The target is the 30S ribosomal protein S25e from the TACK group.

Target sequence: MSKRRREKAESAKEAPLLSESVEVRVLSPEIVKAVEKAVSRMKVITPYSVASSLKIPMSTAKKALRALEDEGKISPVVKSWKIVIYARGRGGE

Starting minibinder sequence: DEDEEEFLKMKKLDKKMKKFLKKEIGPIVSPELLEIMTEVMFAVYLAVKGEGDVDEKKVEKMFKLIFNVDGVKISEKHIKLLIKAFLKYAKLNQ

Modelled complex:
Amino acid sequence: MSKRRREKAESAKEAPLLSESVEVRVLSPEIVKAVEKAVSRMKVITPYSVASSLKIPMSTAKKALRALEDEGKISPVVKSWKIVIYARGRGGE
Amino acid sequence: DEDEEEFLKMKKLDKKMKKFLKKEIGPIVSPELLEIMTEVMFAVYLAVKGEGDVDEKKVEKMFKLIFNVDGVKISEKHIKLLIKAFLKYAKLNQ
């Protein structure tokens, strides 16, 4: 009994569905604030660099960067069909 | 999962590109400049990857746009080094 229960628990660990099933369709304000803070330290801003820095999914990073762009806090420098490269706005520029 | 798989592919590419650029121009530039040049090169590579032949003028324009906006002072000599390294990398990884 306990051995079989232990094996079920270990199998369930490979698929943490509850934490992964919480989709990021609605961007958390806390995540956007974290991304804003992270990009303030970056020279080159991409979804990859944000995802790498904050350990968040790239789709989440893309959405957060778009929200910051819409707010005027970052500006796109290069737009392509694959990615957008952002930069912090220059102070007074 | 698909998002994580794409991230891992980019992470592998990032590491490969860092090693390449460090060997190619690392002895010629400061570590701080090398880091910035690597980040810019990687971003531009992702932007043009899969567009067929790499247009040198397009790549040069992208590099200049990024460096100019970030306020990173970079000489024309360094931009030319980065373009040369980028085109070499792109040719080797077609």
């Amino acid at each position: 009994m306990s051995k079989r229960r232990r094996e079920k628990a270990e199998s369930a660990k490979e698929a943490p569905l509850l934490s992964e099933s919480v989709e990021v369709r609605v961007l958390s304000p806390e995540i956007v604030k974290a991304v804003e803070k992270a990009v303030s330290r970056m020279k080159v801003i991409t979804p990859y660099s944000v995802a790498s820095s904050l350990k968040i999914p790239m789709s989440t990073a893309k959405k957060a960067l778009r929200a910051l762009e819409d707010e005027g806090k970052i500006s796109p420098v290069v737009k392509s069909w694959k990615i957008v490269i952002y930069a912090r706005g220059r102070g007074g520029e | 999962d698909e998002d994580e798989e794409e991230f891992l592919k980019m992470k592998k590419l990032d590491k490969k590109m860092k090693k390449f650029l460090k060997k190619e121009i690392g002895p010629i530039v400061s570590p701080e400049l090398l880091e910035i040049m690597t980040e810019v090169m990687f971003a531009v590579y992702l932007a043009v990857k899969g567009e067929g032949d790499v247009d040198e003028k397009k790549v040069e324009k992208m590099f200049k746009l990024i460096f100019n906006v970030d306020g990173v002072k970079i000489s024309e000599k360094h931009i030319k080094l980065l373009i040369k390294a980028f085109l070499k990398y792109a040719k080797l990884n077609q």

All structures and outcomes here are predictions from a model, and none has been checked by experiment.

## Variant 1: V40A/L65K

The starting design is the first reference, the best design so far against which a variant is judged. Binder V40 in helix 2 only grazes target V44, and binder L65 in helix 3 just reaches target V77.

The calculation is indifferent to V40A/L65K, so neither mutation is kept. K65 rests more fully against target V77, but binder I66 loses target V78 and binder V69 loses target A87. The gain and the losses may cancel.

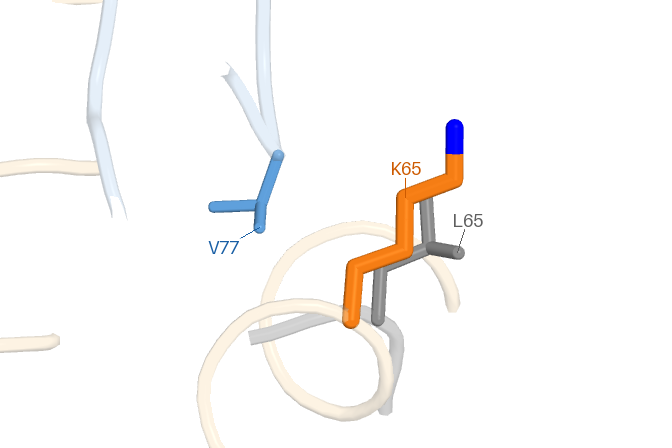
L65K beside target V77, with the old side chain in gray, the new one in orange and the target in blue. Each close-up shows one of several predicted models, with close polar atoms joined by dashes; the discussion ignores those that don't recur across predictions.

## Variant 2: K11R/V69I

Binder K11 in helix 1 brushes target Y48, while V69 in helix 3 sits against target V77 and A87.

K11R/V69I is neither favored nor disfavored, and the reference stands. Arginine makes fuller contact with the tyrosine, while isoleucine keeps A87 and gives up V77. Both mutations preserve the original chemistry, which may be why little changes.

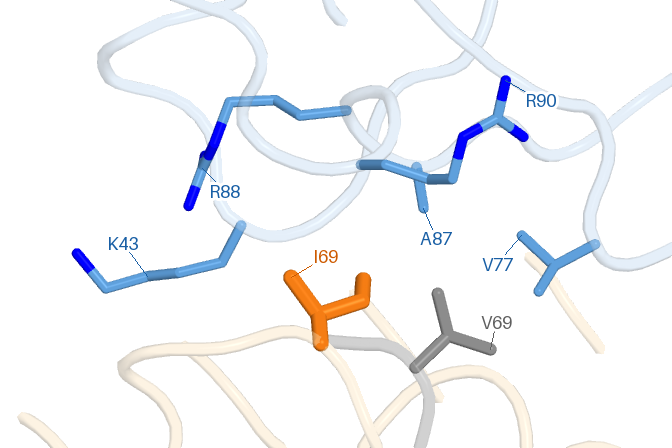
V69I with nearby target residues, including K43, V77 and A87.

## Variant 3: L46V/D70I

Binder L46 in helix 2 leans on target I83, and D70 in helix 3 lies against target K43 without forming a salt bridge.

The calculation strongly favors L46V/D70I, which becomes the reference. Both new side chains keep the same partners. Elsewhere, binder L65 gains target V77, while binder M10, I66 and V69 lose target M58, I85 and A87, respectively. Isoleucine may suit the hydrocarbon stem of K43 better than an unpaired carboxylate does, though valine could equally be responsible.

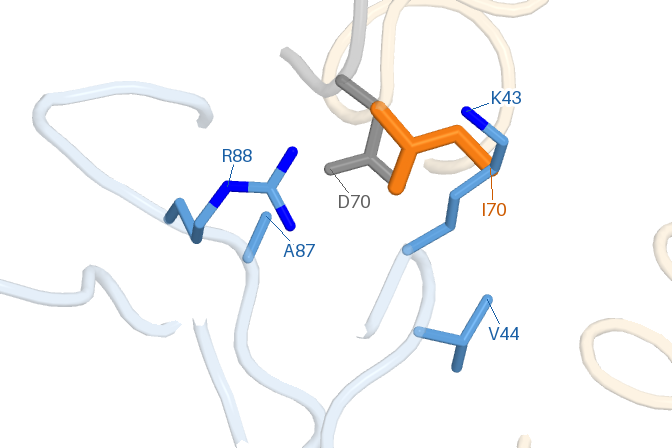
D70I among target K43, V44, A87 and R88.

## Variant 4: E39K/F42L

Both mutations fall in binder helix 2, where E39 contacts target V44 and F42 meets target Y48.

E39K/F42L is disfavored and set aside. The new residues keep those partners, so the contacts alone do not explain the result. Leucine may be a poorer match for tyrosine than an aromatic ring, or the charge reversal may be unwelcome on this lysine-rich target.

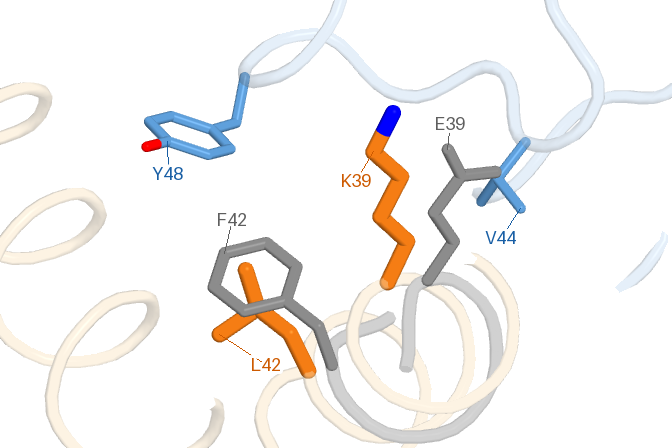
E39K/F42L with target V44 and Y48.

## Variant 5: E51Q/I70F

E51, in a binder loop, has only a glancing contact with target S80. Binder I70 rests on target K43.

This pair is strongly disfavored, and the reference holds. F70 spreads across target K43, V44 and A87, while binder V72 loses its contact with K43. The ring may crowd its neighbor, although removing the charge at position 51 could also matter. Touching more of the target does not guarantee a better design.

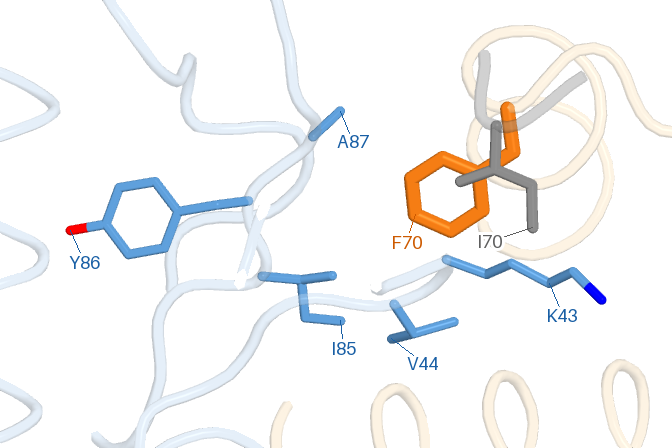
I70F amid target K43, V44, I85, Y86 and A87.

## Variant 6: A43M/V46A/I70T

In binder helix 2, A43 touches target I85 and V46 touches target I83. In helix 3, I70 contacts target K43.

The calculation disfavors A43M/V46A/I70T by a wide margin, so it is dropped. M43 reaches target T46, Y48 and I85, and T70 stays on K43, but A46 has no lasting contact. Binder D3 also trades its hydrogen bonds to the target backbone for a salt bridge with target K62. Lost hydrophobic surface at 46 and 70 and crowding at 43 are all plausible causes.

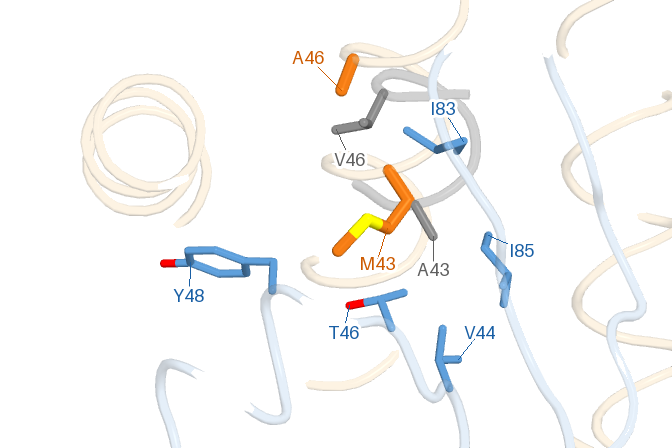
A43M/V46A with target V44, T46, Y48, I83 and I85.

## Variant 7: D3S/V44A/I66L

Binder D3 in helix 1 nestles against target P57, M58 and S59, hydrogen bonding to the backbone there and to the S59 side chain. The binder's own V44 in helix 2 skims target I85, and I66 in helix 3 contacts target V78.

D3S/V44A/I66L comes out level with the reference and is not adopted. S3 retains only a contact with S59, A44 leaves the interface, and L66 switches to I85. Binder M10 and V69 regain target M58 and A87, perhaps offsetting the losses.

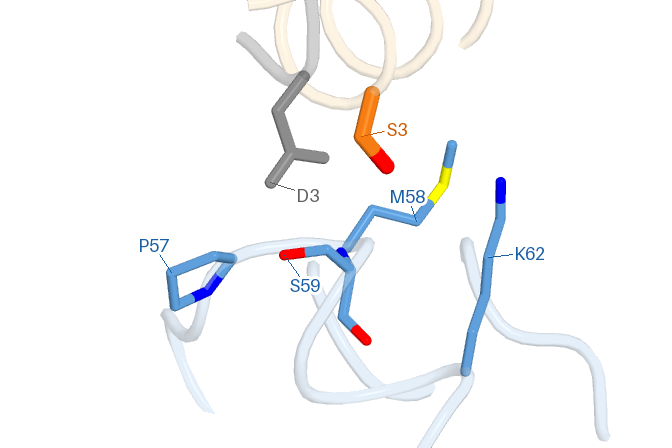
D3S near target P57, M58, S59 and K62.

## Variant 8: D3Y/K49W/V72E

Binder D3 hydrogen bonds to target M58 and S59. In the binder's loops, K49 makes a backbone hydrogen bond to target K82, and V72 lies against target K43.

D3Y/K49W/V72E is disfavored by the calculation and discarded. Y3 touches target I56 and P57 without the old hydrogen bonds, W49 hardly reaches K82, and E72 forms a salt bridge with K43. That charge pair apparently cannot repay the lost hydrogen bonds and nonpolar contact.

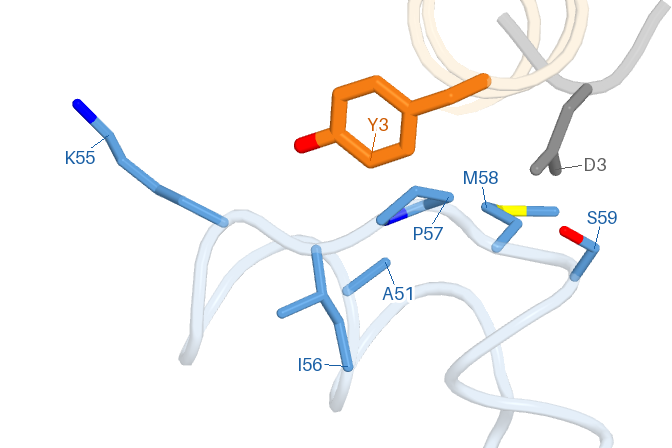
D3Y with nearby target residues, including I56, P57, M58 and S59.

## Variant 9: M10D/F42W/A47D

Binder M10 in helix 1 and F42 in helix 2 both contact target Y48. A47, also in helix 2, makes a backbone hydrogen bond to target S80.

The calculation heavily disfavors this variant, leaving the reference in place. D10 stays on Y48, W42 extends to target T46 and I83, and D47 hydrogen bonds to S80 while touching I83. Placing carboxylates against largely nonpolar side chains probably carries a desolvation cost, and tryptophan may be too large.

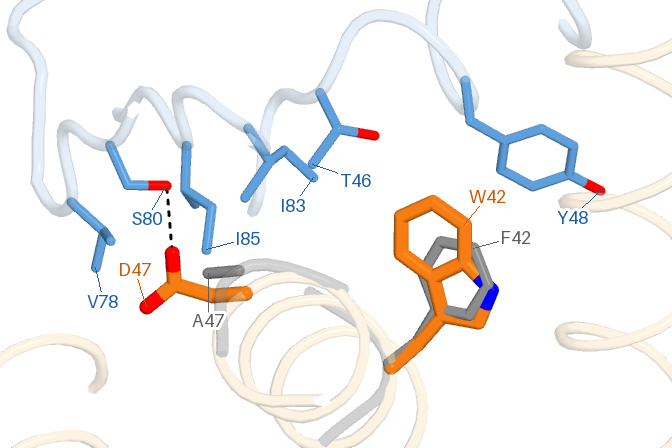
F42W/A47D with surrounding target residues, including T46, Y48, S80 and I83.

## Variant 10: E6L/K11M/V46E

In the reference, binder E6 in helix 1 contacts target M58 and forms a salt bridge with target K62. Binder K11 lies along target Y48, and V46 meets target I83.

E6L/K11M/V46E is disfavored and goes no further. L6 keeps M58 but cannot make the salt bridge, M11 only brushes Y48, and E46 makes faint contact with target K82 and I83. Removing a paired charge and adding one at a hydrophobic spot could each be costly.

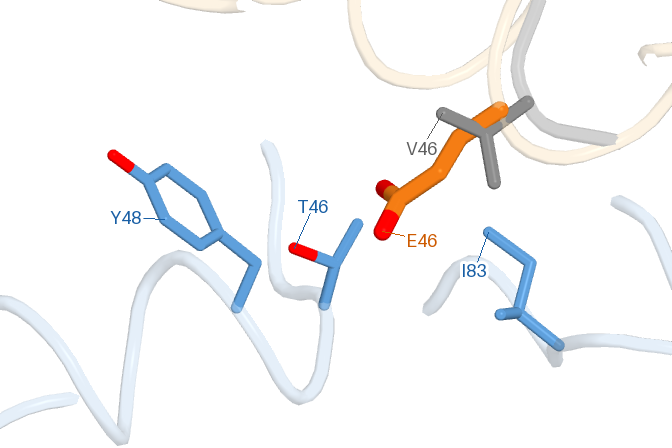
V46E beside target T46, Y48 and I83.

## Variant 11: F7M/F42H

Binder F7 in helix 1 fits among target Y48, A51, S52 and M58, and binder F42 also presses on Y48.

The calculation disfavors F7M/F42H, so both phenylalanines stay. The replacements reach the same partners, though binder D3 loses its hydrogen bond to the target M58 backbone. Flexible methionine and polar histidine may fill these sites less well than rigid, nonpolar rings.

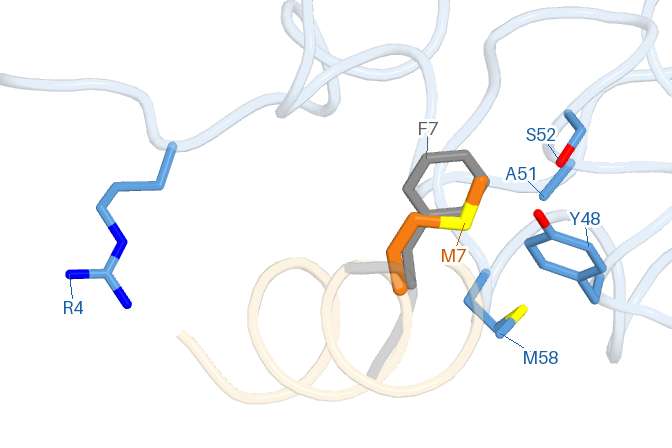
F7M among target R4, Y48, A51, S52 and M58.

## Variant 12: D14H/K15R/L65K

In binder helix 1, D14 touches and hydrogen bonds to target Y48, while K15 has no consistent partner. Binder L65 rests on target V77.

D14H/K15R/L65K is favored and becomes the reference. H14 contacts Y48 without the hydrogen bond, and R15 remains off the interface. K65 keeps V77 and adds a hydrogen bond to its backbone, and binder I66 now reaches V77 too. That bond, absent when L65K appears in variant 1, may help, but the helix 1 mutations could also contribute.

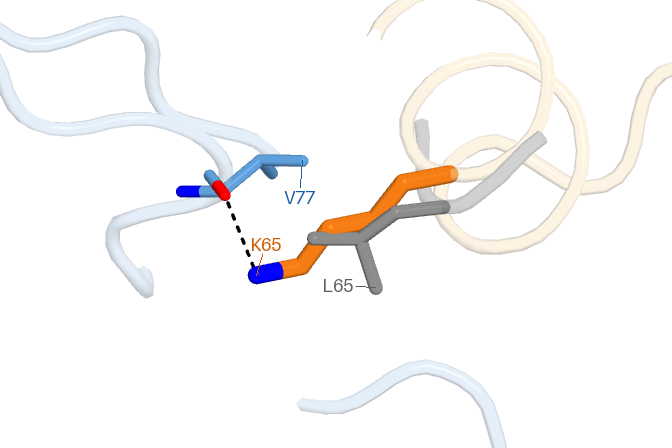
L65K next to target V77.

## Variant 13: E4D/V44L

Binder E4 in helix 1 makes no sustained contact with the target, and binder V44 is only just within reach of target I85.

E4D/V44L is disfavored and is not kept. Each new residue engages the target as little as the old one, and binder A47 gains I85, so the contacts offer no clear explanation. Aspartate's lower helix propensity is one possibility.

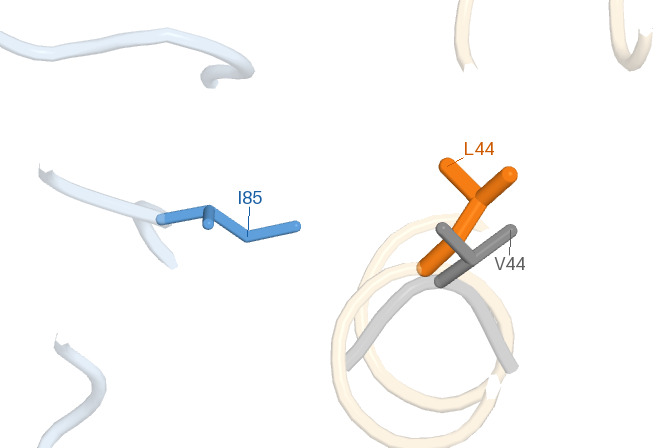
Binder V44L beside target I85.

## Variant 14: M10H/K11E

M10 and K11, neighbors in binder helix 1, both lie against target Y48.

The calculation shows no real preference between M10H/K11E and the reference, which stays. Both new residues keep Y48, and H10 also reaches target M58. These positions may be tolerant, or the mutations may have opposing effects.

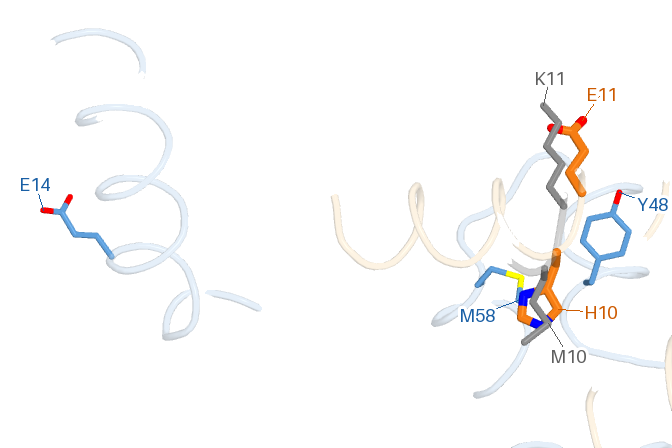
M10H/K11E with target E14, Y48 and M58.

## Variant 15: E4W/V40S

Binder E4 has no regular partner on the target, and binder V40 lightly touches target V44.

E4W/V40S is disfavored, leaving the reference unchanged. W4 finds no stable contact and S40 remains marginal, so the interface does not account for the outcome. The cost may lie within the binder, from an exposed tryptophan or a serine that supports helix 2 less well.

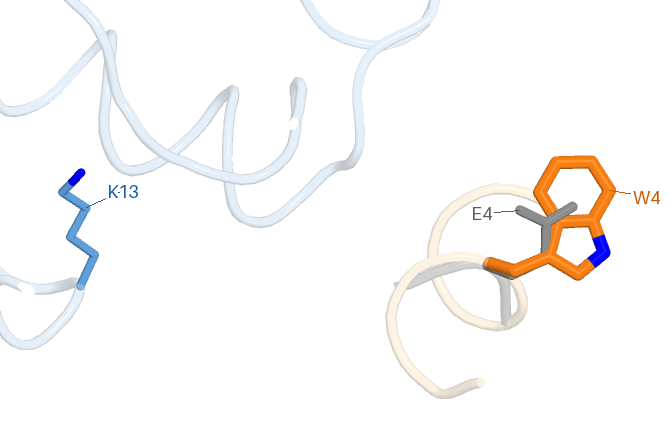
E4W shown with target K13.

## Variant 16: F42L/V72R

Binder F42 sits against target Y48, and the binder loop residue V72 against target K43.

The calculation strongly disfavors F42L/V72R, and it is dropped. L42 still touches Y48, but R72 disengages, possibly repelled by the lysine's positive charge. A new hydrogen bond from binder H14 to Y48 does not rescue the variant. As in variant 4, losing the aromatic ring at 42 is a suspect too.

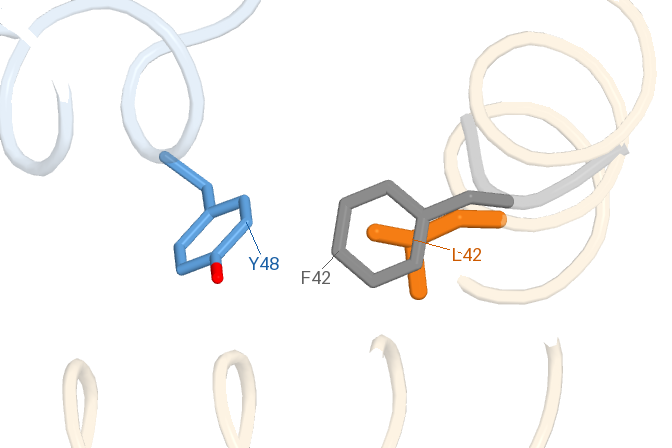
F42L against target Y48.

## Variant 17: M10H/V69A

Binder M10 contacts target Y48, while V69 in helix 3 contacts target V77.

M10H/V69A is favored by the calculation and carried forward as the reference. H10 spans target Y48 and M58, A69 keeps V77, and binder I70 gains target V44. Since M10H brings no net gain alongside K11E, a reasonable guess is that the smaller alanine lets helix 3 settle more snugly. Neither mutation is tested alone, however.

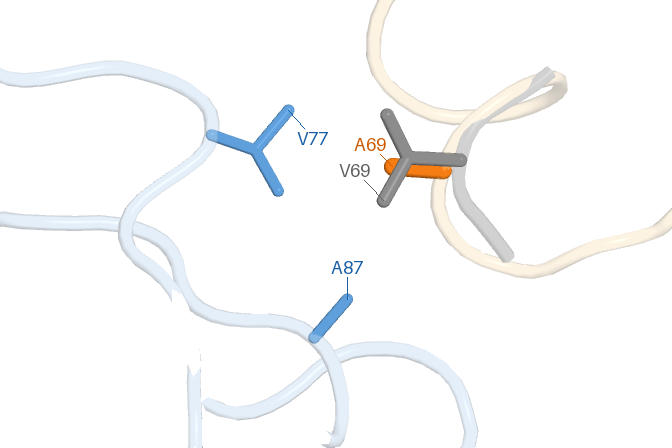
V69A with target V77 and A87.

## Variant 18: D1Q/E4D/K11E

D1, at the binder's N terminus, and E4 both lack persistent target contacts. Binder K11 rests on target Y48.

D1Q/E4D/K11E is neither favored nor disfavored, so the reference remains. Q1 and D4 stay off the interface, and E11 keeps Y48, suggesting that this contact depends little on charge. The neutral result also casts doubt on E4D as the cause of the setback in variant 13.

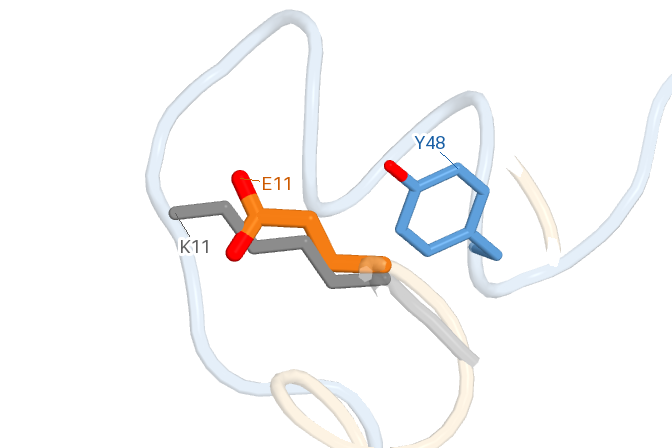
K11E beside target Y48.

## What this target wants

The best design overall is variant 17, which carries M10H/D14H/K15R/L46V/L65K/V69A/D70I. The calculation strongly favors it over the start and predicts its interface with confidence.

Final sequence: DEDEEEFLKHKKLHRKMKKFLKKEIGPIVSPELLEIMTEVMFAVYVAVKGEGDVDEKKVEKMFKKIFNAIGVKISEKHIKLLIKAFLKYAKLNQ

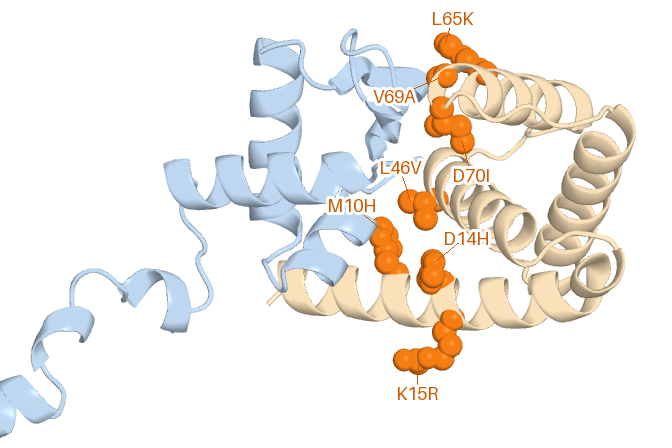
The final complex, with the target in pale blue, the binder in pale orange and side chains that differ from the start as orange spheres.

Because mutations always come in groups here, the preferences of individual positions are inferences. The predictions favor surrounding target Y48 with phenylalanines at binder positions 7 and 42, supported by positions 10, 11 and 14. Histidine is accepted at 10 and 14, and either charge at 11. Nearby, binder E6 pairs with target K62 and D3 hydrogen bonds to target S59, though serine at 3 is tolerated in one combination.

Along the target's strands, the predictions favor compact nonpolar side chains: binder A43 on target I85, V46 on I83, A69 on V77, and I66 across V77, V78 and I85. Binder I70 and V72 offer similar chemistry to target K43. Hydrogen bonds involving the backbone complete the interface, linking binder A47, K49 and K65 to target S80, K82 and V77, respectively.

The predictions argue against replacing binder F42, putting alanine or glutamate at 46, swapping I70 for phenylalanine or threonine, or placing either charge at 72. Larger side chains at 42, 43 and 70 reach more of the target yet appear only in strongly disfavored variants, so a close nonpolar fit seems to matter more than added bulk.